The binder covered a mostly nonpolar patch of the target, built from helix and strand residues and the chain's last residue, with a few charged and polar side chains around its rim. The target was the Mobilization protein from Rhodobacterales, possibly only one domain of it; the binder was a 79-residue minibinder of three helices. Structures and binding changes alike came from a computational model judging predicted interfaces; nothing here was measured.

Target sequence: MSEEKVMVKFTSRYEVQDEHRGTDEATVYDKGLRKSFDRSSALHFLRRGVAVPARQSDAEKVADAL

Starting binder sequence: SVTREMLEESQKRIRTFLRVAVGDEAPTVNLDDPEAAVATVRELLKAKGTSDKTAERMIKQFKKLLKENRALKKALAAS

Co-folded model of the target and the binder:
Amino acid sequence: MSEEKVMVKFTSRYEVQDEHRGTDEATVYDKGLRKSFDRSSALHFLRRGVAVPARQSDAEKVADAL
Amino acid sequence: SVTREMLEESQKRIRTFLRVAVGDEAPTVNLDDPEAAVATVRELLKAKGTSDKTAERMIKQFKKLLKENRALKKALAAS
Repeated sequence: MSEEKVMVKFTSRYEVQDEHRGTDEATVYDKGLRKSFDRSSALHFLRRGVAVPARQSDAEKVADAL
Repeated sequence: SVTREMLEESQKRIRTFLRVAVGDEAPTVNLDDPEAAVATVRELLKAKGTSDKTAERMIKQFKKLLKENRALKKALAAS
């Protein structure tokens, strides 16, 4: 079963919480960025409140997991 | 046993659902009146152009979250 991508739009700046956090190599998603992620990553950003689904079809992909 | 933290998490899930399903301008709903809350969300989904099939799926999840919230409130009040 193939992984289904979910596009989100970041509503605030988010820094990825990995080993590069706080360094020049940190991955940062700026407010307004629209980017597709696997379902579990999208849910992480949605639950954290840093993103919303980019489209209603993206909301439909995740609504039952909230 | 049911804790205050569990109730707070339930409320957060409802806020997240509203933000995701109906958008960041979603109004505060009355969790003590779930039928009114459902009617509000249904109206907002209709205004966004959500198909009947999709709206039904989203409303089913919302009702589940409301039911869980009420159960936690009831359990805390009884403790």

In the starting model, binder Val20 on helix 1 sat deepest in the patch, against target Leu46, Pro53, Ala59 and Leu66. Binder Arg13, Arg19, Met58 and Leu65 added contacts around it. Binder Thr50, in the loop before helix 3, hydrogen-bonded to target Gln56, and Thr54 on helix 3 to target Glu60.

The first mutant was Arg19→Lys/Val20→Ile/Ala21→Glu/Thr50→Ser. Arg19 had lain against target Val52, Val20 in the nonpolar patch, Ala21 at the edge of Gln56, and Thr50 had hydrogen-bonded to Gln56. Within the binding region of the binder, this set of edits was predicted to disfavor binding strongly. The model no longer settled on a reliable placement, so there were no new contacts to read. Added bulk at 20 or a new charge at 21 may have been to blame, but the edits could not be separated. The starting design was kept.

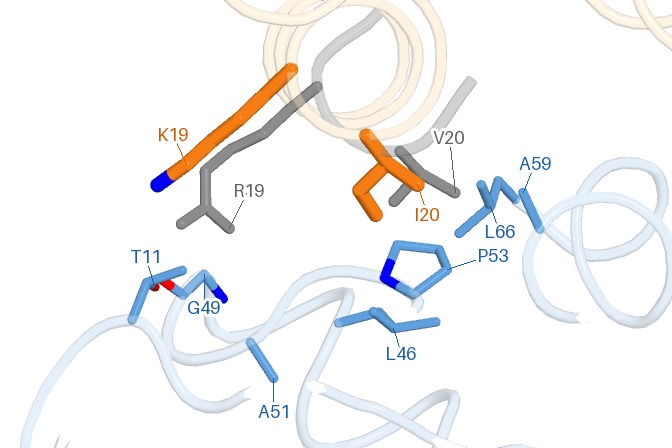
Close-up of Arg19→Lys and Val20→Ile laid onto the earlier pose, with old side chains gray, new ones orange and target residues blue, including Leu46, Pro53, Ala59 and Leu66. Throughout, dashed lines are the polar contacts of just the one model drawn; some don't hold up in repeat predictions, and the text doesn't count them.

The next mutant carried one edit, Val20→Ile, on helix 1, where Val20 touched target Leu46, Pro53, Ala59 and Leu66. Assuming the binder acquired this edit, the complex was predicted to be far less stable. Again no trustworthy pose emerged. Ile is just as nonpolar as Val but slightly larger, so the likely problem was size: the space seemed already full. The edit was dropped.

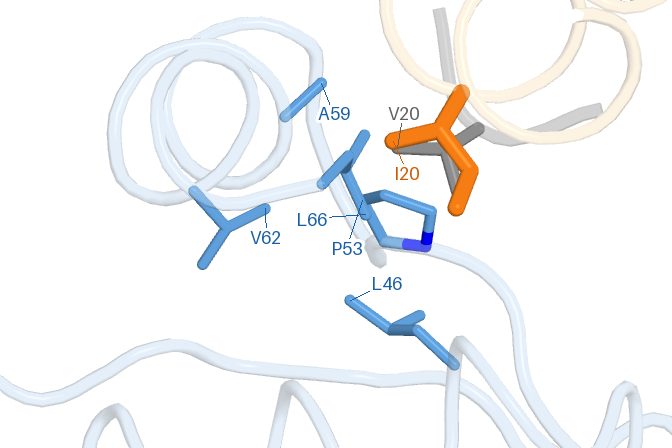
Close-up of Val20→Ile beside target Leu46, Pro53, Ala59, Val62 and Leu66.

Next came Val20→Thr/Lys48→Ala/Thr54→Val. Val20 filled the nonpolar patch, Lys48 at the end of helix 2 only grazed target Gln56, and Thr54 hydrogen-bonded to target Glu60. With these edits in place, the binder was predicted to underperform the best design so far. Thr20 kept Pro53, Ala59 and Leu66 but lost Leu46, Ala48 lost Gln56, and Val54 still rested on Glu60 without the hydrogen bond. Arg19 picked up target Gly49. Thr is close to Val in size but polar, a plausible handicap in a nonpolar spot, though the edits were not tested apart. None was carried forward.

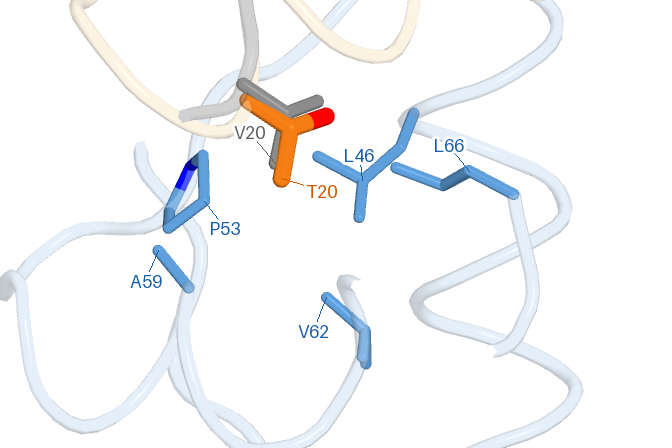
Close-up of Val20→Thr beside target Leu46, Pro53, Ala59, Val62 and Leu66.

The following mutant was Thr50→Ile, in the loop before helix 3, where Thr50 hydrogen-bonded to target Gln56. Thr50→Ile: a better binder, by prediction, and plainly so. Ile50 gave up the hydrogen bond and lay against Gln56 instead. The larger nonpolar side chain probably gained more from that contact than the hydrogen bond had been worth. Ile50 was carried forward.

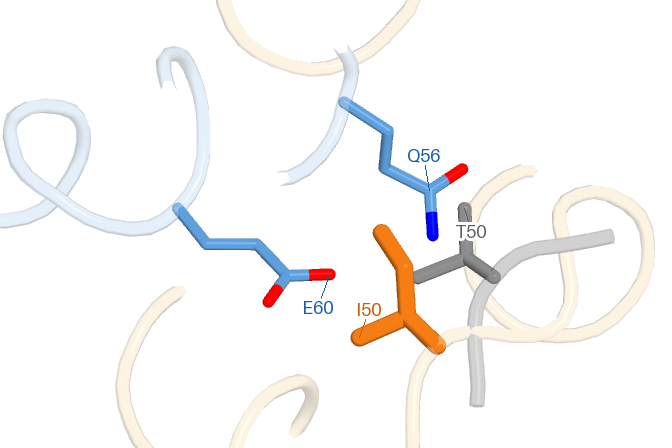
Close-up of Thr50→Ile beside target Gln56 and Glu60.

On that background came Thr16→Val/Pro34→Asp/Thr54→Val/Leu65→Asn. Thr16 on helix 1 touched target Leu66, Pro34 on helix 2 touched nothing on the target, Thr54 rested on Glu60, and Leu65 on helix 3 met Leu66 only marginally. Carrying these edits, the binder was predicted to form a plainly stronger interaction than the best design so far. Val16 reached target Arg47 as well as Leu66, and the Asn65 side chain hydrogen-bonded to the backbone of Leu66. Phe17 gained Leu66 and Arg19 the backbone of Gly49, while Arg13 and Arg57 each lost a backbone hydrogen bond. A better nonpolar match at 16 and a polar partner at 65 were likely contributors, but the gain belonged to the set. All four edits were kept.

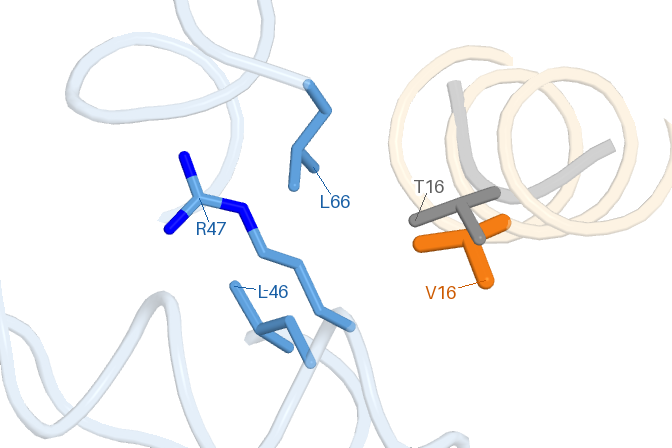
Close-up of Thr16→Val beside target Leu46, Arg47 and Leu66.

Looked at Phe17→Asn today. Phe17 sat on helix 1 against target Ala63 and Leu66. Predicted call: strongly reduces binding. The pose was lost. Asn is smaller and polar, and it probably could not replace a large aromatic ring between two nonpolar neighbors. Phe17 stayed.

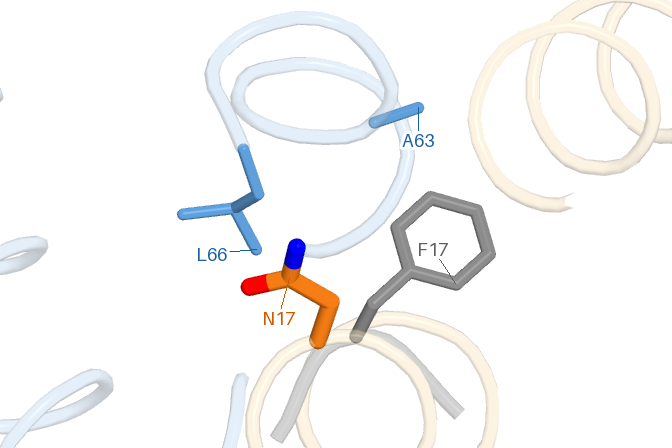
Close-up of Phe17→Asn beside target Ala63 and Leu66.

Next was Val16→Ala/Val20→Ala/Val54→Thr. Val16 touched target Arg47 and Leu66, Val20 the nonpolar patch, and Val54 target Glu60. Within the binding region of the binder, these edits were predicted to disfavor binding by a wide margin, with no dependable pose. Two Val→Ala edits on one helix face removed nonpolar bulk, which was the likeliest cause, though their shares were unknown. The mutant was set aside.

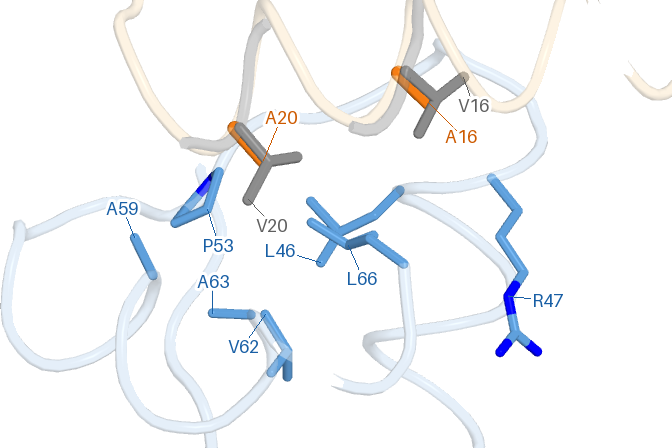
Close-up of Val16→Ala and Val20→Ala beside target residues including Leu46, Arg47, Pro53, Ala59 and Leu66.

The next mutant was Gln61→His, on helix 3. Gln61 touched target Asp64 and Leu66, and its side chain hydrogen-bonded to the backbone of Leu66. Assuming the binder acquired this edit, the complex was predicted to be less stable. Yet His61 made more contacts, adding Ala65 and a hydrogen bond to the backbone of Asp64, and Arg57 gained one to the backbone of Glu60. Phe17 lost its contact with Leu66, which may have offset those gains; the contacts alone did not settle it. Gln61 was retained.

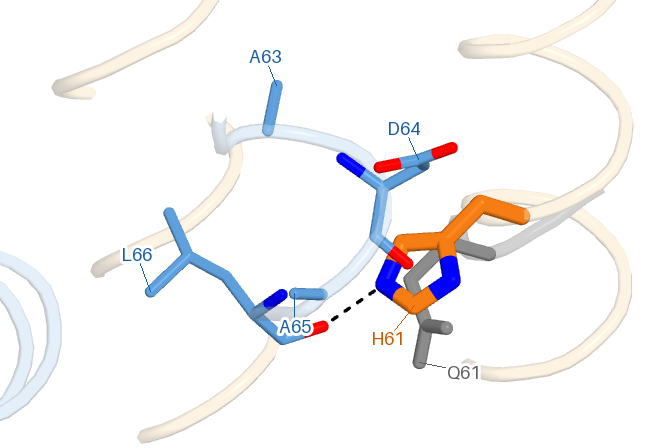
Close-up of Gln61→His beside target Ala63, Asp64, Ala65 and Leu66.

Then came Phe17→Leu/Lys48→Leu/Gln61→Leu. Phe17 lay on target Ala63 and Leu66, Lys48 hydrogen-bonded through its own backbone to Gln56, and Gln61 touched Asp64 and Leu66. With these edits in place, the binder was predicted to underperform the best design so far by a large margin, without a reliable pose. Leu61 would have put a nonpolar side chain beside the charged Asp64, one possible reason among three untested edits. None was kept.

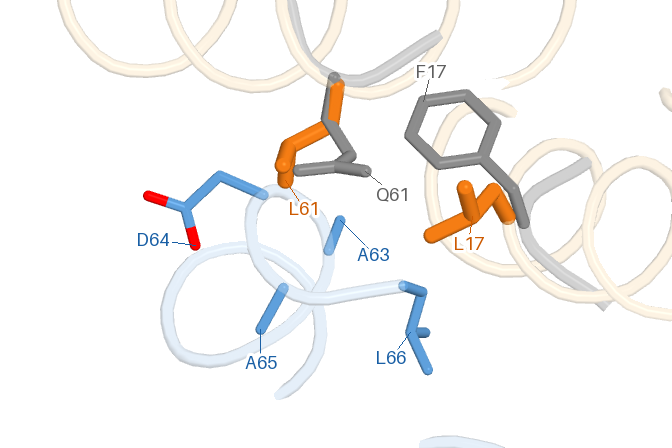
Close-up of Phe17→Leu and Gln61→Leu laid onto the earlier pose, beside target Ala63, Asp64, Ala65 and Leu66.

The next mutant was Phe17→Ala/Val20→Ala/Met58→Leu/Gln61→Glu. Phe17 and Val20 held the nonpolar patch, Met58 on helix 3 touched target Glu60 and Ala63, and Gln61 touched Asp64 and Leu66. The combination: a much worse binder, by prediction, again with its pose lost. The edits cut nonpolar bulk at two positions and set a negative charge near negative Asp64, and either could have hurt. The best design so far stood.

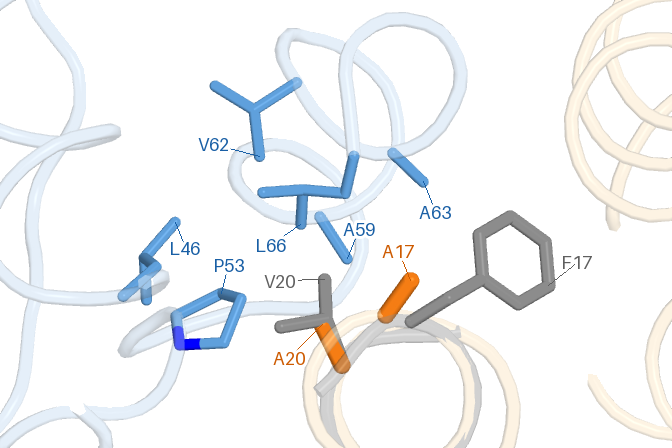
Close-up of Phe17→Ala and Val20→Ala laid onto the earlier pose, beside target residues including Leu46, Pro53, Ala59, Ala63 and Leu66.

Val20→Tyr/Ile50→Val/Arg57→Lys followed. Val20 filled the nonpolar patch, Ile50 lay on target Gln56, and Arg57 on helix 3 formed a salt bridge with target Asp64. Carrying these edits, the binder was predicted to form a far weaker interaction than the best design so far, and no pose could be trusted. Tyr is much larger than Val, so crowding at 20 was the likeliest reason, though not an isolated one. The mutant was dropped.

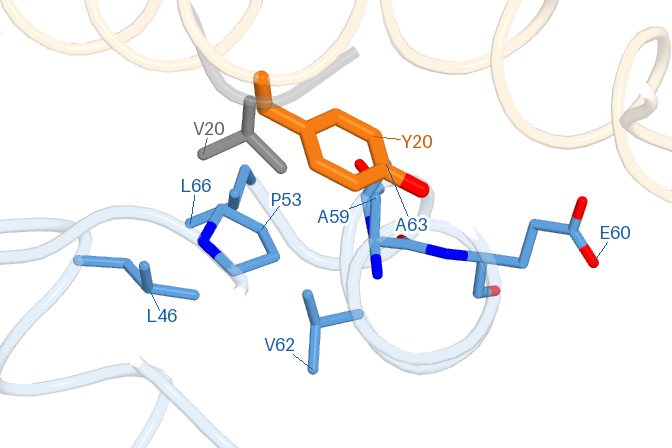
Close-up of Val20→Tyr laid onto the earlier pose, beside target residues including Leu46, Pro53, Ala59 and Leu66.

Looked at Arg19→Gln/Val22→Leu/Ile50→Val/Asn65→Leu today. Arg19 hydrogen-bonded to target Thr11 and the backbone of Gly49 and lay on Val52; Val22 on helix 1 touched nothing on the target; Ile50 rested on Gln56; Asn65 hydrogen-bonded to the backbone of Leu66. Predicted call: does almost nothing to binding. Gln19 kept only Val52, Val50 moved to Glu60, and Leu65 met Leu66 only marginally. Arg13 regained a hydrogen bond to the backbone of Leu66, perhaps offsetting part of the losses. With no gain, the edits were not adopted.

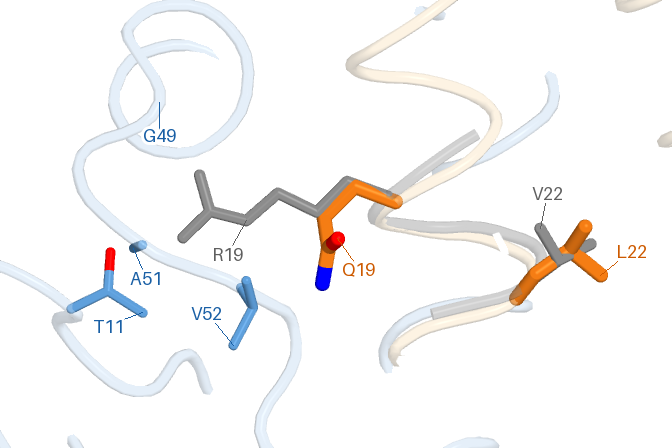
Close-up of Arg19→Gln and Val22→Leu beside target Thr11, Gly49, Ala51 and Val52.

The next mutant was Val22→Leu/Glu25→Ala/Lys53→Glu, on helix 1, in the loop after it, and on helix 3. None of the old residues touched the target. Although they lay outside the direct contacts, these edits were predicted to favor binding, by a plain margin. The new residues touched nothing on the target either; Ile50 gained Glu60 and Arg19 lost its hydrogen bond to Gly49. The contacts did not explain the gain. All three edits were carried forward.

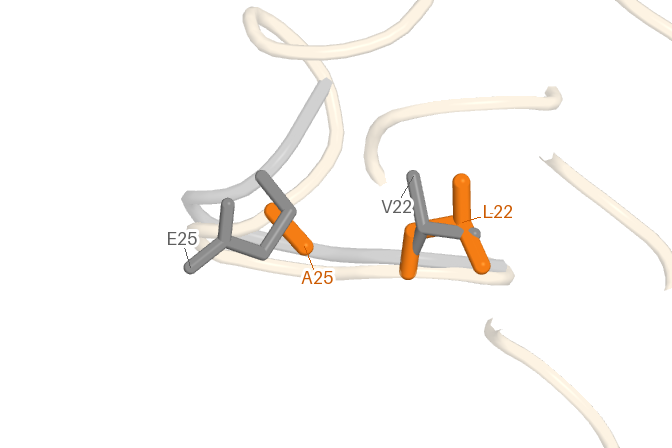
Close-up of Val22→Leu and Glu25→Ala, with no target residue near enough to be drawn.

On the updated design came Val16→Asn/Lys48→Asn/Arg57→Thr. Val16 touched target Leu66, Lys48 lay on Gln56 and hydrogen-bonded to it through its own backbone, and Arg57 held its salt bridge with Asp64. Assuming the binder acquired these edits, the complex was predicted to be far less stable, with no firm pose. Thr57 carries no charge to pair with Asp64, a likely part of the loss. The edits were discarded.

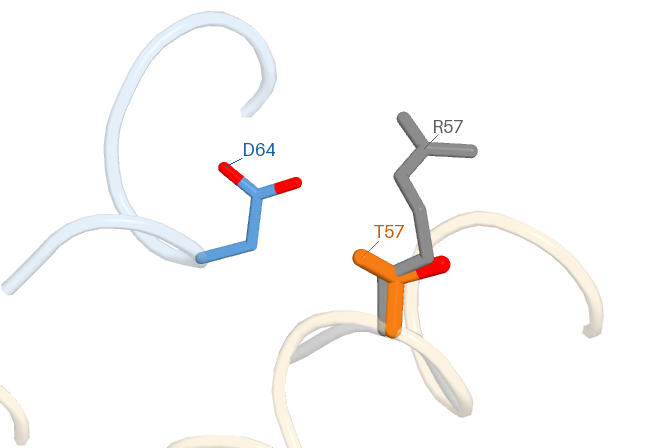
Close-up of Arg57→Thr laid onto the earlier pose, beside target Asp64.

Next was Arg19→Lys/Lys48→Leu/Arg57→Val/Gln61→Asn. Arg19 lay on target Val52, Lys48 on Gln56, Arg57 paired with Asp64, and Gln61 touched Asp64 and Leu66. With these edits in place, the binder was predicted to fall far short of the best design so far, and the pose was not recovered. Val57 could not form the salt bridge, and the shorter Asn61 may have reached less well; the shares stayed unknown. Nothing was kept.

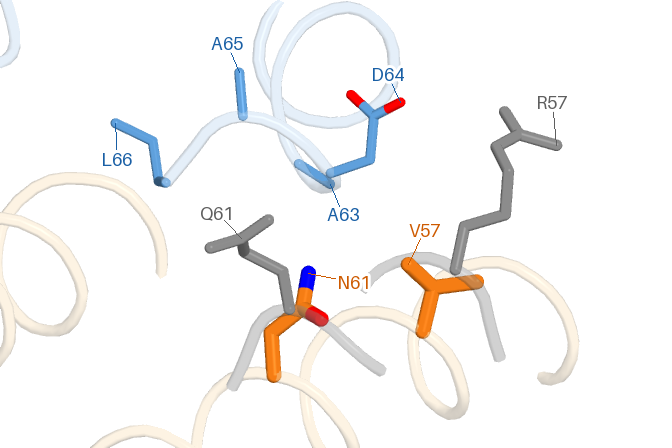
Close-up of Arg57→Val and Gln61→Asn beside target Ala63, Asp64, Ala65 and Leu66.

Glu9→Lys/Ala25→Ser/Ala36→Glu/Gln61→Arg came next. Only Gln61 touched the target, at Asp64 and Leu66. The four edits together: a much worse binder, by prediction. Arg61 nevertheless kept both contacts, added Ala65, and hydrogen-bonded to the backbones of Ala65 and Leu66, while Arg19 regained the backbone of Gly49. The contacts did not explain the drop. The best design so far was unchanged.

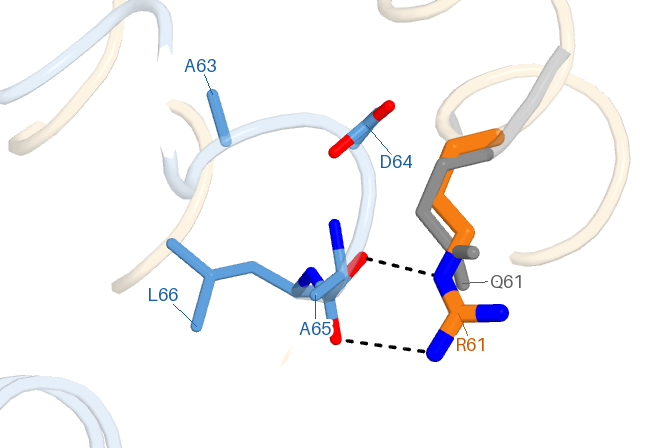
Close-up of Gln61→Arg beside target Ala63, Asp64, Ala65 and Leu66.

The last mutant was Phe17→Leu/Val20→Ile/Gly49→Ser. Phe17 lay on target Ala63 and Leu66, Val20 in the nonpolar patch, and Gly49 in the loop brushed Gln56. Carrying these edits, the binder was predicted to form a far weaker interaction than the best design so far, with the pose lost. Val20→Ile had done the same on its own in the starting design, so extra bulk there was a likely contributor. The edits were rejected.

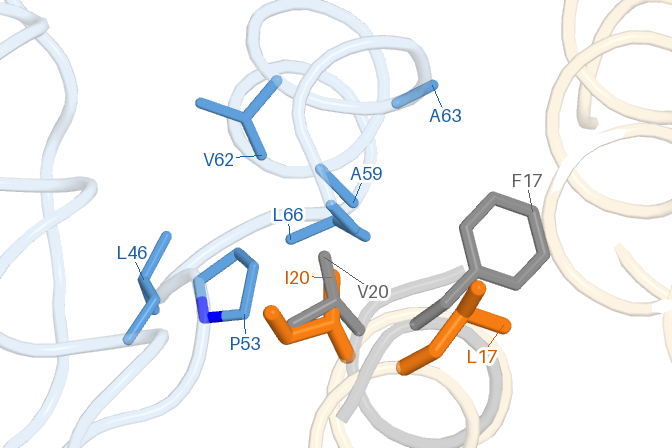
Close-up of Phe17→Leu and Val20→Ile beside target residues including Leu46, Pro53, Ala59, Ala63 and Leu66.

The overall best was therefore the design carrying Thr16→Val, Val22→Leu, Glu25→Ala, Pro34→Asp, Thr50→Ile, Lys53→Glu, Thr54→Val and Leu65→Asn, predicted to bind far better than the start.

Final binder sequence: SVTREMLEESQKRIRVFLRVALGDAAPTVNLDDDEAAVATVRELLKAKGISDEVAERMIKQFKKNLKENRALKKALAAS

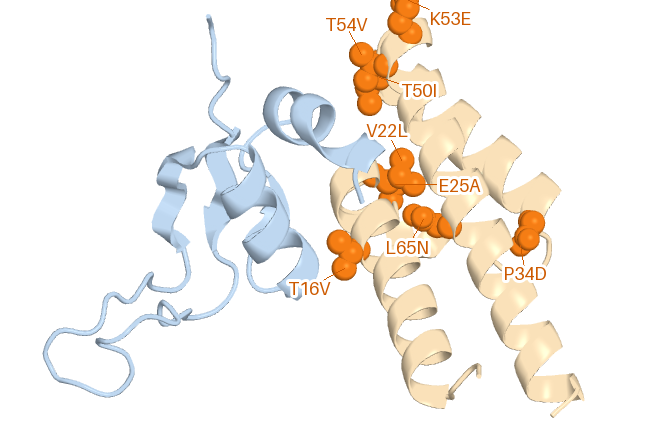
The whole final complex, with the target pale blue, the binder pale orange and the side chains that differ from the start shown as orange spheres.

Taken together, the predictions favored a binder that met target Leu46, Pro53, Ala59, Ala63 and Leu66 with a closely fitted nonpolar face. Val at 20 was the most size-sensitive choice: Ile failed alone, and Thr, Ala and Tyr all lost in combinations. Phe at 17 was favored over Asn directly, and over Leu and Ala only in mixed sets. Val at 16 also suited Leu66, though it was never tested alone. At 50, Ile beat Thr outright beside Gln56, while Val appeared in one neutral set and one poor one.

Around the rim, the predictions favored keeping Arg57 opposite target Asp64; Lys, Thr and Val there all sat in losing sets, so its own weight was unproven. Gln at 61 was preferred to His directly, and Leu, Glu, Asn and Arg fared badly in company. Asn65 could hydrogen-bond to the backbone of Leu66, but a set replacing both it and Arg19 came out neutral, so neither looked indispensable. The things to avoid were extra bulk at 20, a small polar residue at 17, and counting contacts as proof: His61 and Arg61 both made more of them in mutants predicted to bind worse.